# Changes to a minibinder against a Cu-Zn superoxide dismutase

The target is a Cu-Zn family superoxide dismutase from Novosphingobium.

Target sequence: MPSRQVVAAATILSAENSVTGNAVVAVQDGEIELQLEGMDLPPGVHGVHLHTTGRCVPPDFSSAGGHLDPFGRKHGTLNPQGPHLGDLPNLTIADNGMGRYVVPLRGSYADVMEKMFDTDGTAIVIHARADDYRTDPSGDSGGRIGCGVFARVG

Starting binder sequence: QSYRLTITEVEIDDDERMGSARIRSDDGEIVIIILSNGDISIVFKDPDGRIEQFLFDKDGRVYILQ

A model of the two together, with the target as the first chain:
Amino acid sequence: MPSRQVVAAATILSAENSVTGNAVVAVQDGEIELQLEGMDLPPGVHGVHLHTTGRCVPPDFSSAGGHLDPFGRKHGTLNPQGPHLGDLPNLTIADNGMGRYVVPLRGSYADVMEKMFDTDGTAIVIHARADDYRTDPSGDSGGRIGCGVFARVG
Amino acid sequence: QSYRLTITEVEIDDDERMGSARIRSDDGEIVIIILSNGDISIVFKDPDGRIEQFLFDKDGRVYILQ
């Protein structure tokens, strides 16, 4: 059986420079997926997005720029003019501060890698509140409480 | 004196099959993240906040992330 191949990963840091998550981009059977783990996060539901700039400068992480949206769409899988390429499902964090999921990324391997690893790179951002999957630009998900920069497998 | 290692935070989630441990030393912090698919991420963080990440997949591959 063909092996899952990791192609990129990000360590997600809180504003206090503490590890609060891990993201892995991998390919298996021609499908590209994102695996996300959260830890030491407030219990509840948090928006998660890919952002256009691979820079994570605390405390507000504005350095990551806006959502990754190479095709000029609106935010949210429930928005008729959406979604952004970088719109990901909410991450649910249990009372112990942990949560995880695995989701496919939209697009072919070539397209995803090209858009994620352009000159500016890509960051993954965990937000303070849930994404409503509809409201532009960020689904009313609030401030950025975790940020990680994707690095390719060298 | 040799290195002193202190495990300060260990969290396990049996339902999601993930866990983490934070190991502090004089030269920084090591965070070990056990991923639900059996992969292990090991993050070295120095006092300045610089990170090195190693990912060990369940098939025996080691990935070095830059």
């Amino acid at each position: 059986m063909p092996s899952r191949q990791v192609v990129a990963a990000a360590t997600i840091l809180s504003a206090e420079n503490s590890v609060t998550g891990n993201a892995v981009v991998a390919v298996q059977d021609g499908e590209i997926e994102l695996q996300l783990e959260g830890m030491d996060l407030p219990p509840g539901v948090h928006g998660v997005h890919l952002h256009t700039t691979g820079r994570c400068v605390p405390p507000d992480f504005s350095s990551a720029g806006g959502h990754l949206d190479p095709f000029g769409r609106k935010h949210g899988t429930l928005n008729p003019q959406g979604p952004h390429l970088g719109d990901l499902p909410n991450l649910t964090i249990a009372d112990n501060g942990m949560g995880r999921y695995v989701v496919p990324l939209r697009g072919s391997y070539a397209d995803v890698m090209e858009k994620m690893f352009d000159t500016d790179g890509t960051a993954i951002v965990i937000h303070a509140r849930a994404d409503d999957y509809r409201t532009d630009p960020s689904g009313d998900s609030g401030g950025r409480i975790g940020c990680g920069v994707f690095a390719r497998v060298g | 004196q040799s290195y002193r290692l202190t495990i300060t935070e260990v969290e396990i989630d049996d339902d999601e099959r993930m866990g983490s441990a934070r190991i502090r030393s004089d030269d920084g912090e090591i965070v070990i993240i056990i991923l639900s698919n059996g992969d292990i991420s090991i993050v070295f963080k120095d006092p300045d906040g610089r990170i090195e990440q190693f990912l060990f997949d369940k098939d025996g591959r080691v990935y070095i992330l830059q």

All structures and binding outcomes here come from computation, not measurement.

## L35F

What happens when Leu35, on the binder's third strand, becomes phenylalanine? The variant ties with the starting design in silico and is set aside. Leucine touches the target's Asn22 and Glu37, and the larger ring also reaches Val24 and Gln35. Binder Leu55 loses target Val6, however, which may cancel the gain.

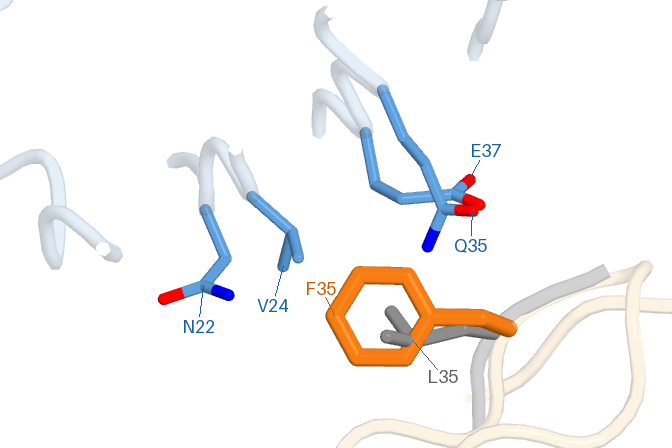
L35F beside target Asn22, Val24, Gln35 and Glu37, with the old side chain gray, the new one orange and the target blue. In every panel, a dashed line is a polar contact in that particular model; the text counts only contacts that most of the models share.

## S20V

How does valine compare with Ser20 on the binder's second strand? It comes out ahead in the prediction, making this variant the current lead. Serine only grazes the target's Met39, while valine rests against it. A nonpolar side chain probably suits methionine better, and valine's branched shape favors strands.

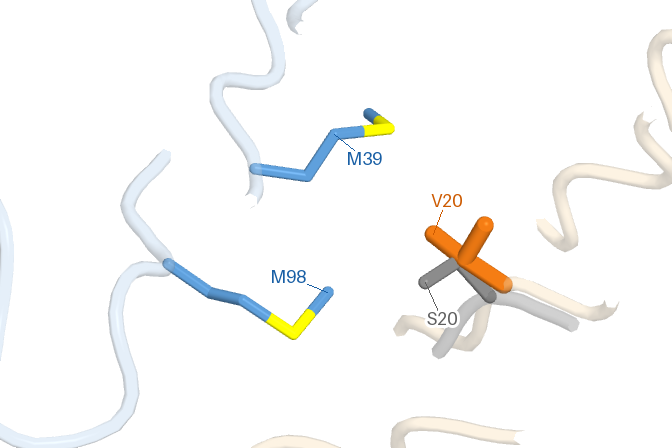
S20V with target Met39 and Met98.

## Q53M

What does methionine do in place of Gln53 on the binder's fifth strand? The prediction is about level, so the current lead stays. Hydrogen bonds to the target's Thr11 and Asn22 give way to nonpolar contact with Ala9 and Thr11, apparently an even trade.

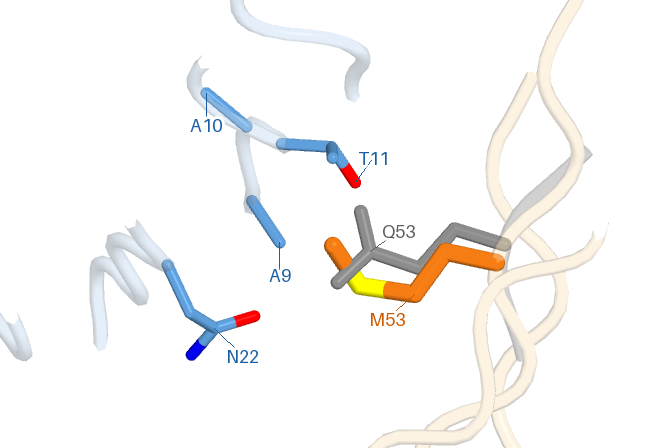
Q53M with target Ala9, Thr11 and Asn22.

## Q53E

And if binder Gln53 becomes glutamate? This variant outperforms the current lead in silico and replaces it. Glutamate has nearly the same shape and still hydrogen-bonds to the target's Thr11 and Asn22. Its charged carboxylate may accept those bonds more strongly, though the unchanged partners leave the reason uncertain.

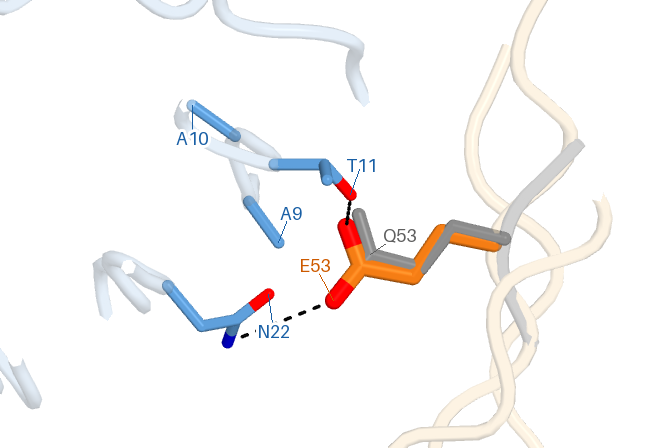
Q53E with target Thr11 and Asn22.

## K45S

What follows from shortening Lys45, on the binder's fourth strand, to serine? The variant comes out behind in the prediction and is dropped. Lysine hydrogen-bonds to the backbone of Asn17 in a target loop, which serine seems too short to reach. Binder Pro47 gains a backbone bond there, but binder Glu16 loses its salt bridge to target Arg100.

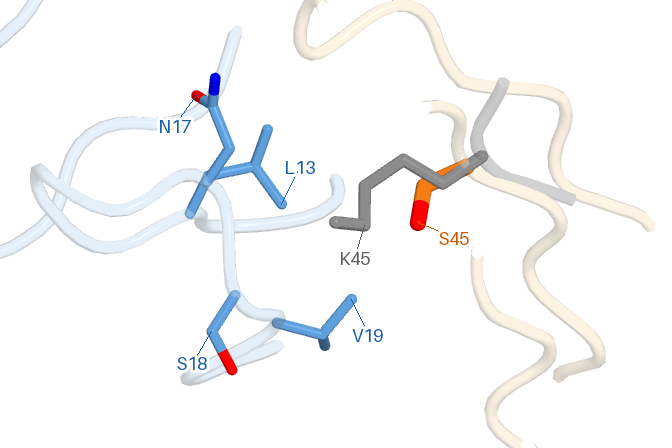
K45S with target Leu13, Asn17 and Val19.

## E9G

How does the design respond to glycine at Glu9, on the binder's first strand? It underperforms in silico, and Glu9 stays. The change removes a negative charge close to the target's Asp40, but the binder's Asp13 and Ser36 lose hydrogen bonds to target Asn96 and Arg100, respectively. Flexible glycine may loosen the strand enough to outweigh any relief from repulsion.

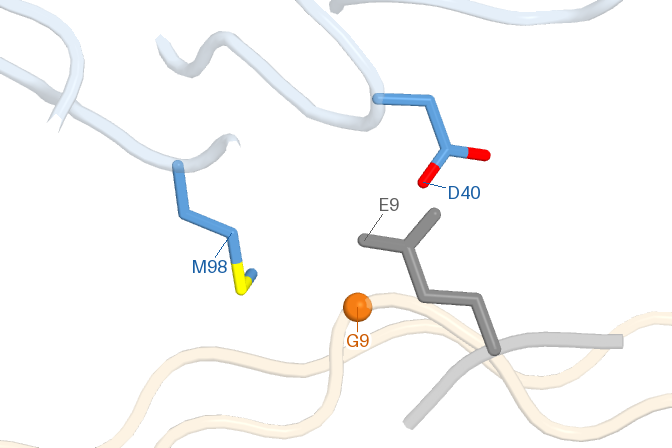
E9G near target Asp40 and Met98, with the old binder laid onto the new pose.

## L35F and E53L

What if the binder takes phenylalanine at 35 and leucine at 53 together? The pair comes out behind in the prediction, and neither is kept. Phe35 touches the target's Glu37 and Arg100, while Leu53 touches Asn22 but cannot hydrogen-bond to it or Thr11. Since L35F alone was neutral earlier, those missing bonds are a plausible cause, though E53L is not tested alone.

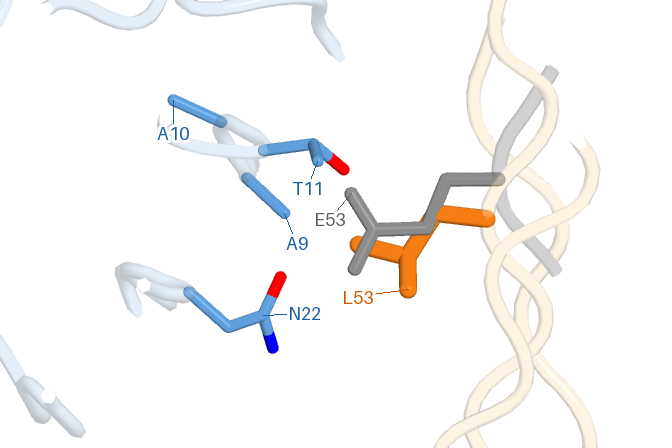
E53L with target Thr11 and Asn22.

## E53I and Q66I

How do isoleucines fare at binder Glu53 and the terminal Gln66? The variant underperforms by a wide margin in silico and is discarded. Ile53 gives up the hydrogen bonds to target Thr11 and Asn22, only brushing Thr11. Gln66 has a backbone bond with target Arg152 and lies against Gly154, whereas Ile66 holds no lasting contact. Separate patches are disturbed at once, so the blame cannot be divided.

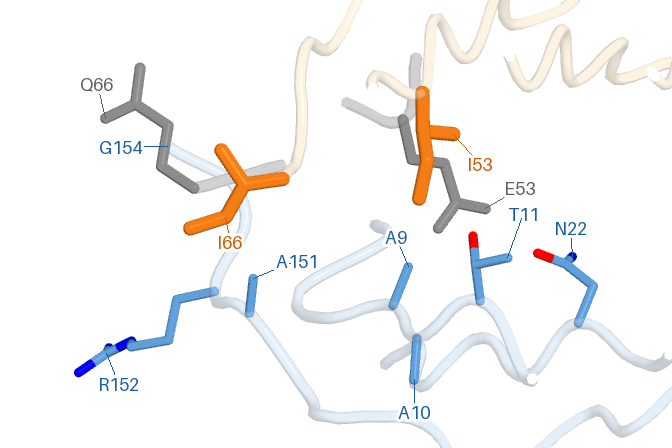
E53I and Q66I with target Thr11, Asn22, Arg152 and Gly154.

## M18I

What is the effect of isoleucine at Met18, on the binder's second strand? The variant comes out behind in the prediction, so methionine remains. Met18 spans the target's Glu37, Met98 and Arg100, but the shorter, branched isoleucine keeps only Met98. Binder Glu16 also loses its salt bridge to Arg100. Reach and flexibility seem to matter here.

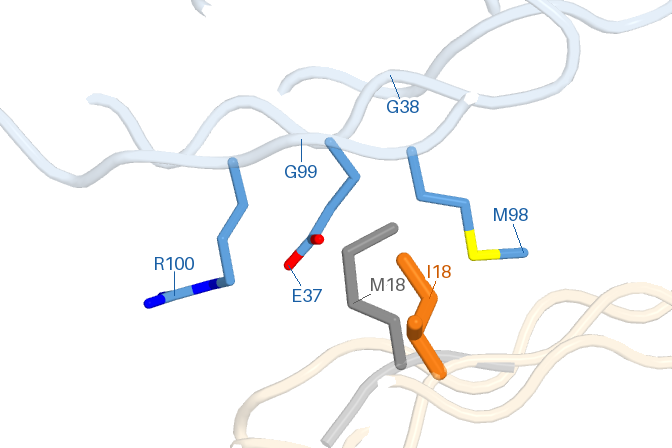
M18I with target Glu37, Met98 and Arg100.

## E53Y

How does tyrosine compare with the binder's Glu53? It underperforms in silico and is not adopted. The ring lies against target Ala9 and Asn22 and still hydrogen-bonds to Asn22, but the Thr11 bond disappears. Contacts along the binder's first strand also rearrange, suggesting that the bulky ring shifts the fit.

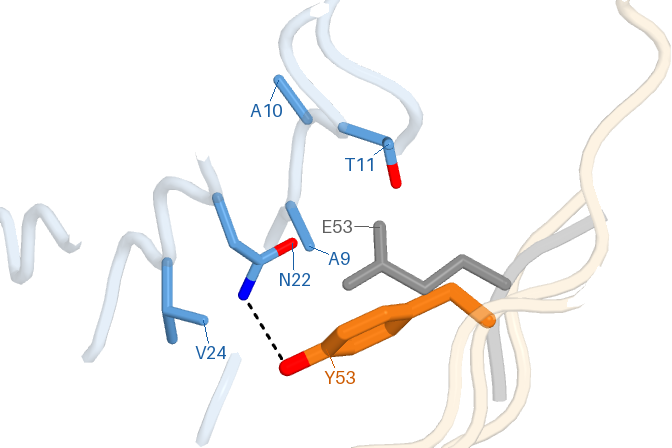
E53Y with target Ala9, Thr11 and Asn22.

## D39S

What happens with serine at Asp39, on the binder's fourth strand? The current lead stays, as this variant comes out behind in the prediction. Aspartate forms a salt bridge with the target's Arg4, and neutral serine finds no stable partner. Losing that charge pair is the likely cost, although binder Gln66 also loses its backbone bond with target Arg152.

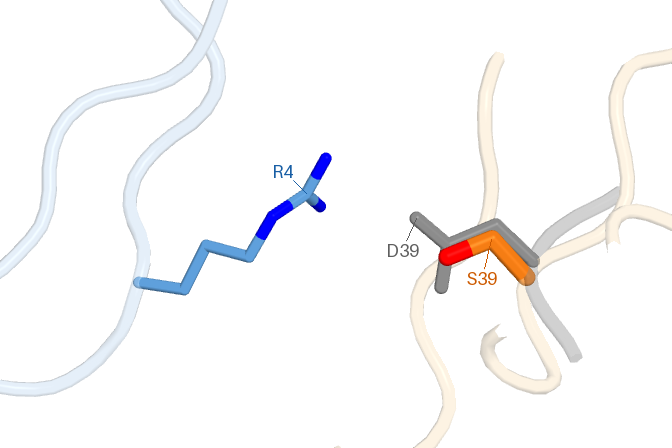
D39S with target Arg4.

## E9S

What does serine do in place of binder Glu9? It outperforms the current lead in silico and is carried forward. Ser9 makes no lasting target contact, and binder Arg22 even loses its salt bridge to target Asp40. The benefit probably comes from removing a like charge near Asp40 without making the strand as flexible as glycine would.

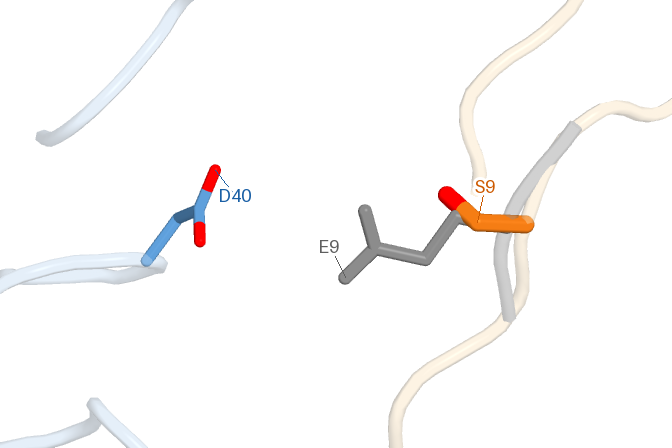
E9S with target Asp40.

## L35F and L55V

What if phenylalanine at binder position 35 is paired with valine at 55, on the fifth strand? The pair comes out ahead in the prediction and joins the current lead. Leu35 here touches only target Glu37, while Phe35 also covers Asn22, Val24 and Gln35. Position 55 switches from target Val24 to Val6, and the binder's Asp39 and Ser41 gain hydrogen bonds to target Gln35 and Asn22, respectively. The smaller valine may make room for the ring, but neither change is tested alone on this background.

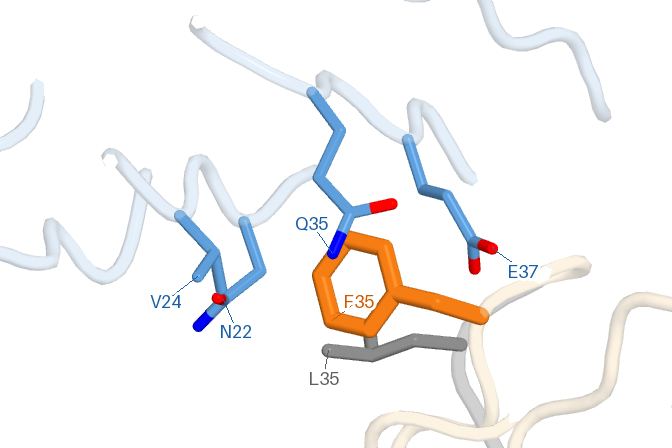
L35F with target Asn22, Val24, Gln35 and Glu37.

## T8D and D39E

How does the binder fare with aspartate at Thr8, on its first strand, and glutamate at Asp39? This variant underperforms in silico and is set aside. Position 8 has no stable target contact either way. The longer Glu39 keeps the salt bridge to target Arg4 but loses the hydrogen bond to Gln35, and binder Phe35 slips off target Asn22. The extra length may fit poorly, though T8D could also contribute.

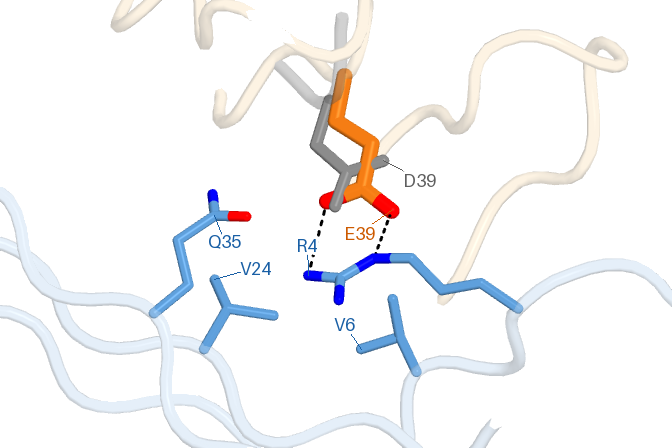
D39E with target Arg4 and Gln35.

## S41N

What comes of asparagine at Ser41, on the binder's fourth strand? It comes out behind in the prediction, so serine stays. Ser41 hydrogen-bonds to the target's Asn22, whereas asparagine only skims Asn22, Val24 and Glu37. Binder Phe35 also loses Asn22, suggesting that the larger side chain crowds this spot.

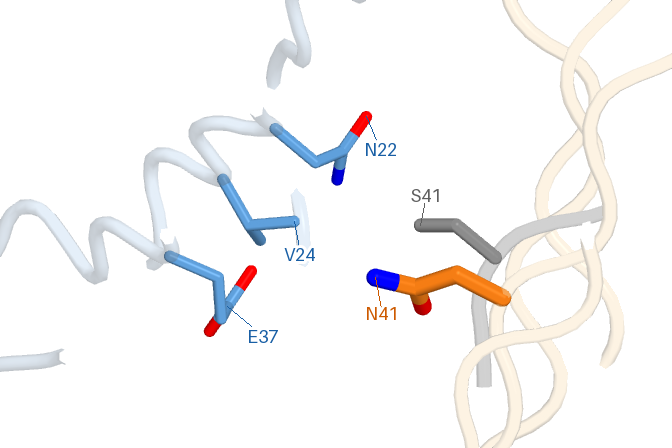
S41N with target Asn22, Val24 and Glu37.

## L65I

How does isoleucine compare with Leu65 on the binder's sixth strand? The two are about even in silico, and leucine is retained. Isoleucine keeps the target's Ala9, Ala151 and Val153 while losing Ala8 and Arg152. This largely nonpolar patch appears to accept either shape.

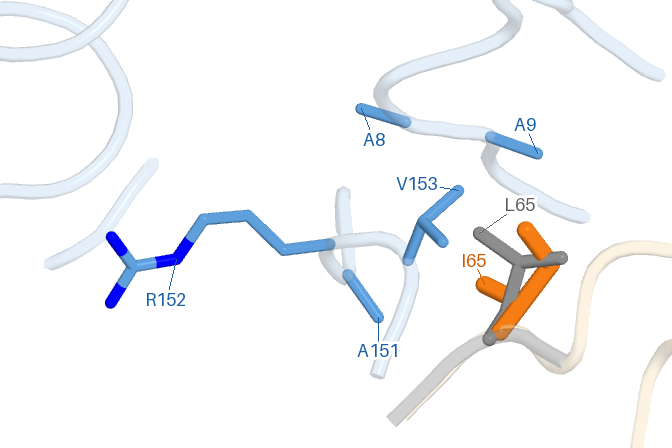
L65I with target Ala8, Ala9, Ala151, Arg152 and Val153.

## V10L

What does leucine do at Val10, on the binder's first strand? The prediction hardly moves, and the current lead stands. Neither side chain has a lasting target contact, which probably explains why this conservative change matters so little.

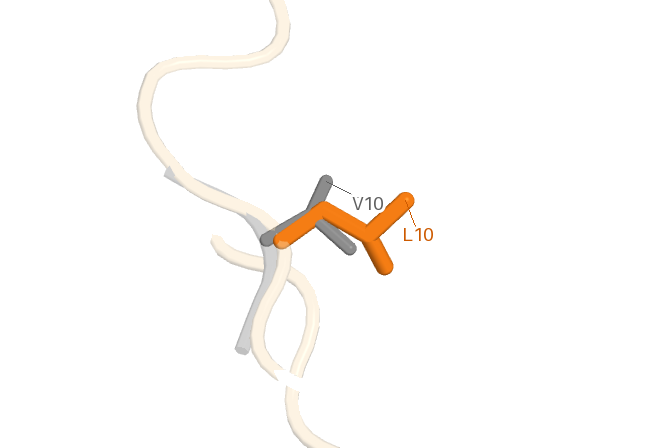
V10L, with no target residue close enough to be drawn.

## D15N and S41N

What happens when asparagine replaces both Asp15, in a binder loop, and Ser41? The variant underperforms in silico and is not kept. Position 15 has no stable target contact before or after, while Asn41 again loses the hydrogen bond to target Asn22. The contacts shift as they do with S41N alone, making that change the likely cause.

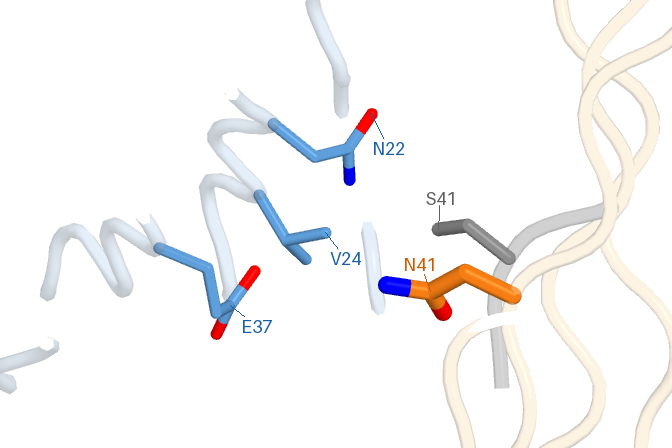
S41N with target Asn22, Val24 and Glu37.

## The design with E9S, S20V, L35F, Q53E and L55V

The best design carries these five changes. It comes out far ahead of the start in the prediction, and its interface is modelled with confidence.

Final binder sequence: QSYRLTITSVEIDDDERMGVARIRSDDGEIVIIIFSNGDISIVFKDPDGRIEEFVFDKDGRVYILQ

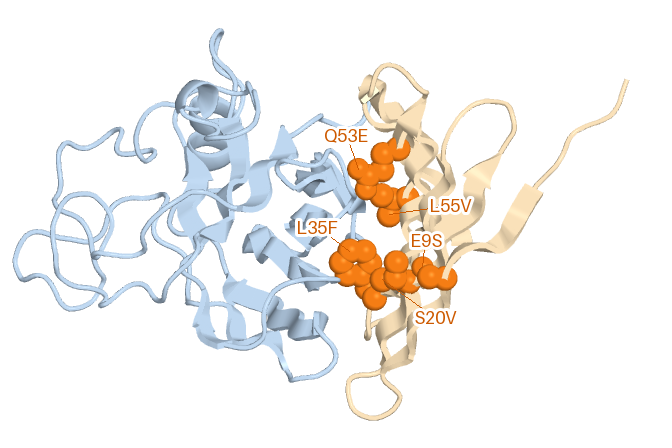
The final complex, with the target pale blue, the binder pale orange and the changed side chains as orange spheres.

## What this target wants from a binder

The predictions favor nonpolar contact across the target's strands. On the binder, that means valine at 20 against target Met39, a long methionine at 18 across Glu37, Met98 and Arg100, and leucine or isoleucine at 65 against Ala9, Ala151 and Val153. Binder Phe35, over target Asn22, Val24, Gln35 and Glu37, is favored together with Val55 against target Val6.

They also favor polar side chains of the right length. Binder Glu53 bonds to target Thr11 and Asn22, and the small Ser41 to Asn22. Binder Asp39 pairs with target Arg4, and Lys45 reaches the backbone of target Asn17. Near the target's Asp40, neutral serine is preferred at binder position 9.

The predictions argue against glycine or glutamate at binder position 9, shortening Met18 or Lys45, removing the charge at 39, asparagine at 41 and tyrosine at 53. Leucine or isoleucine at 53, isoleucine at 66 and glutamate at 39 are also suspect, though each is tested only alongside another change.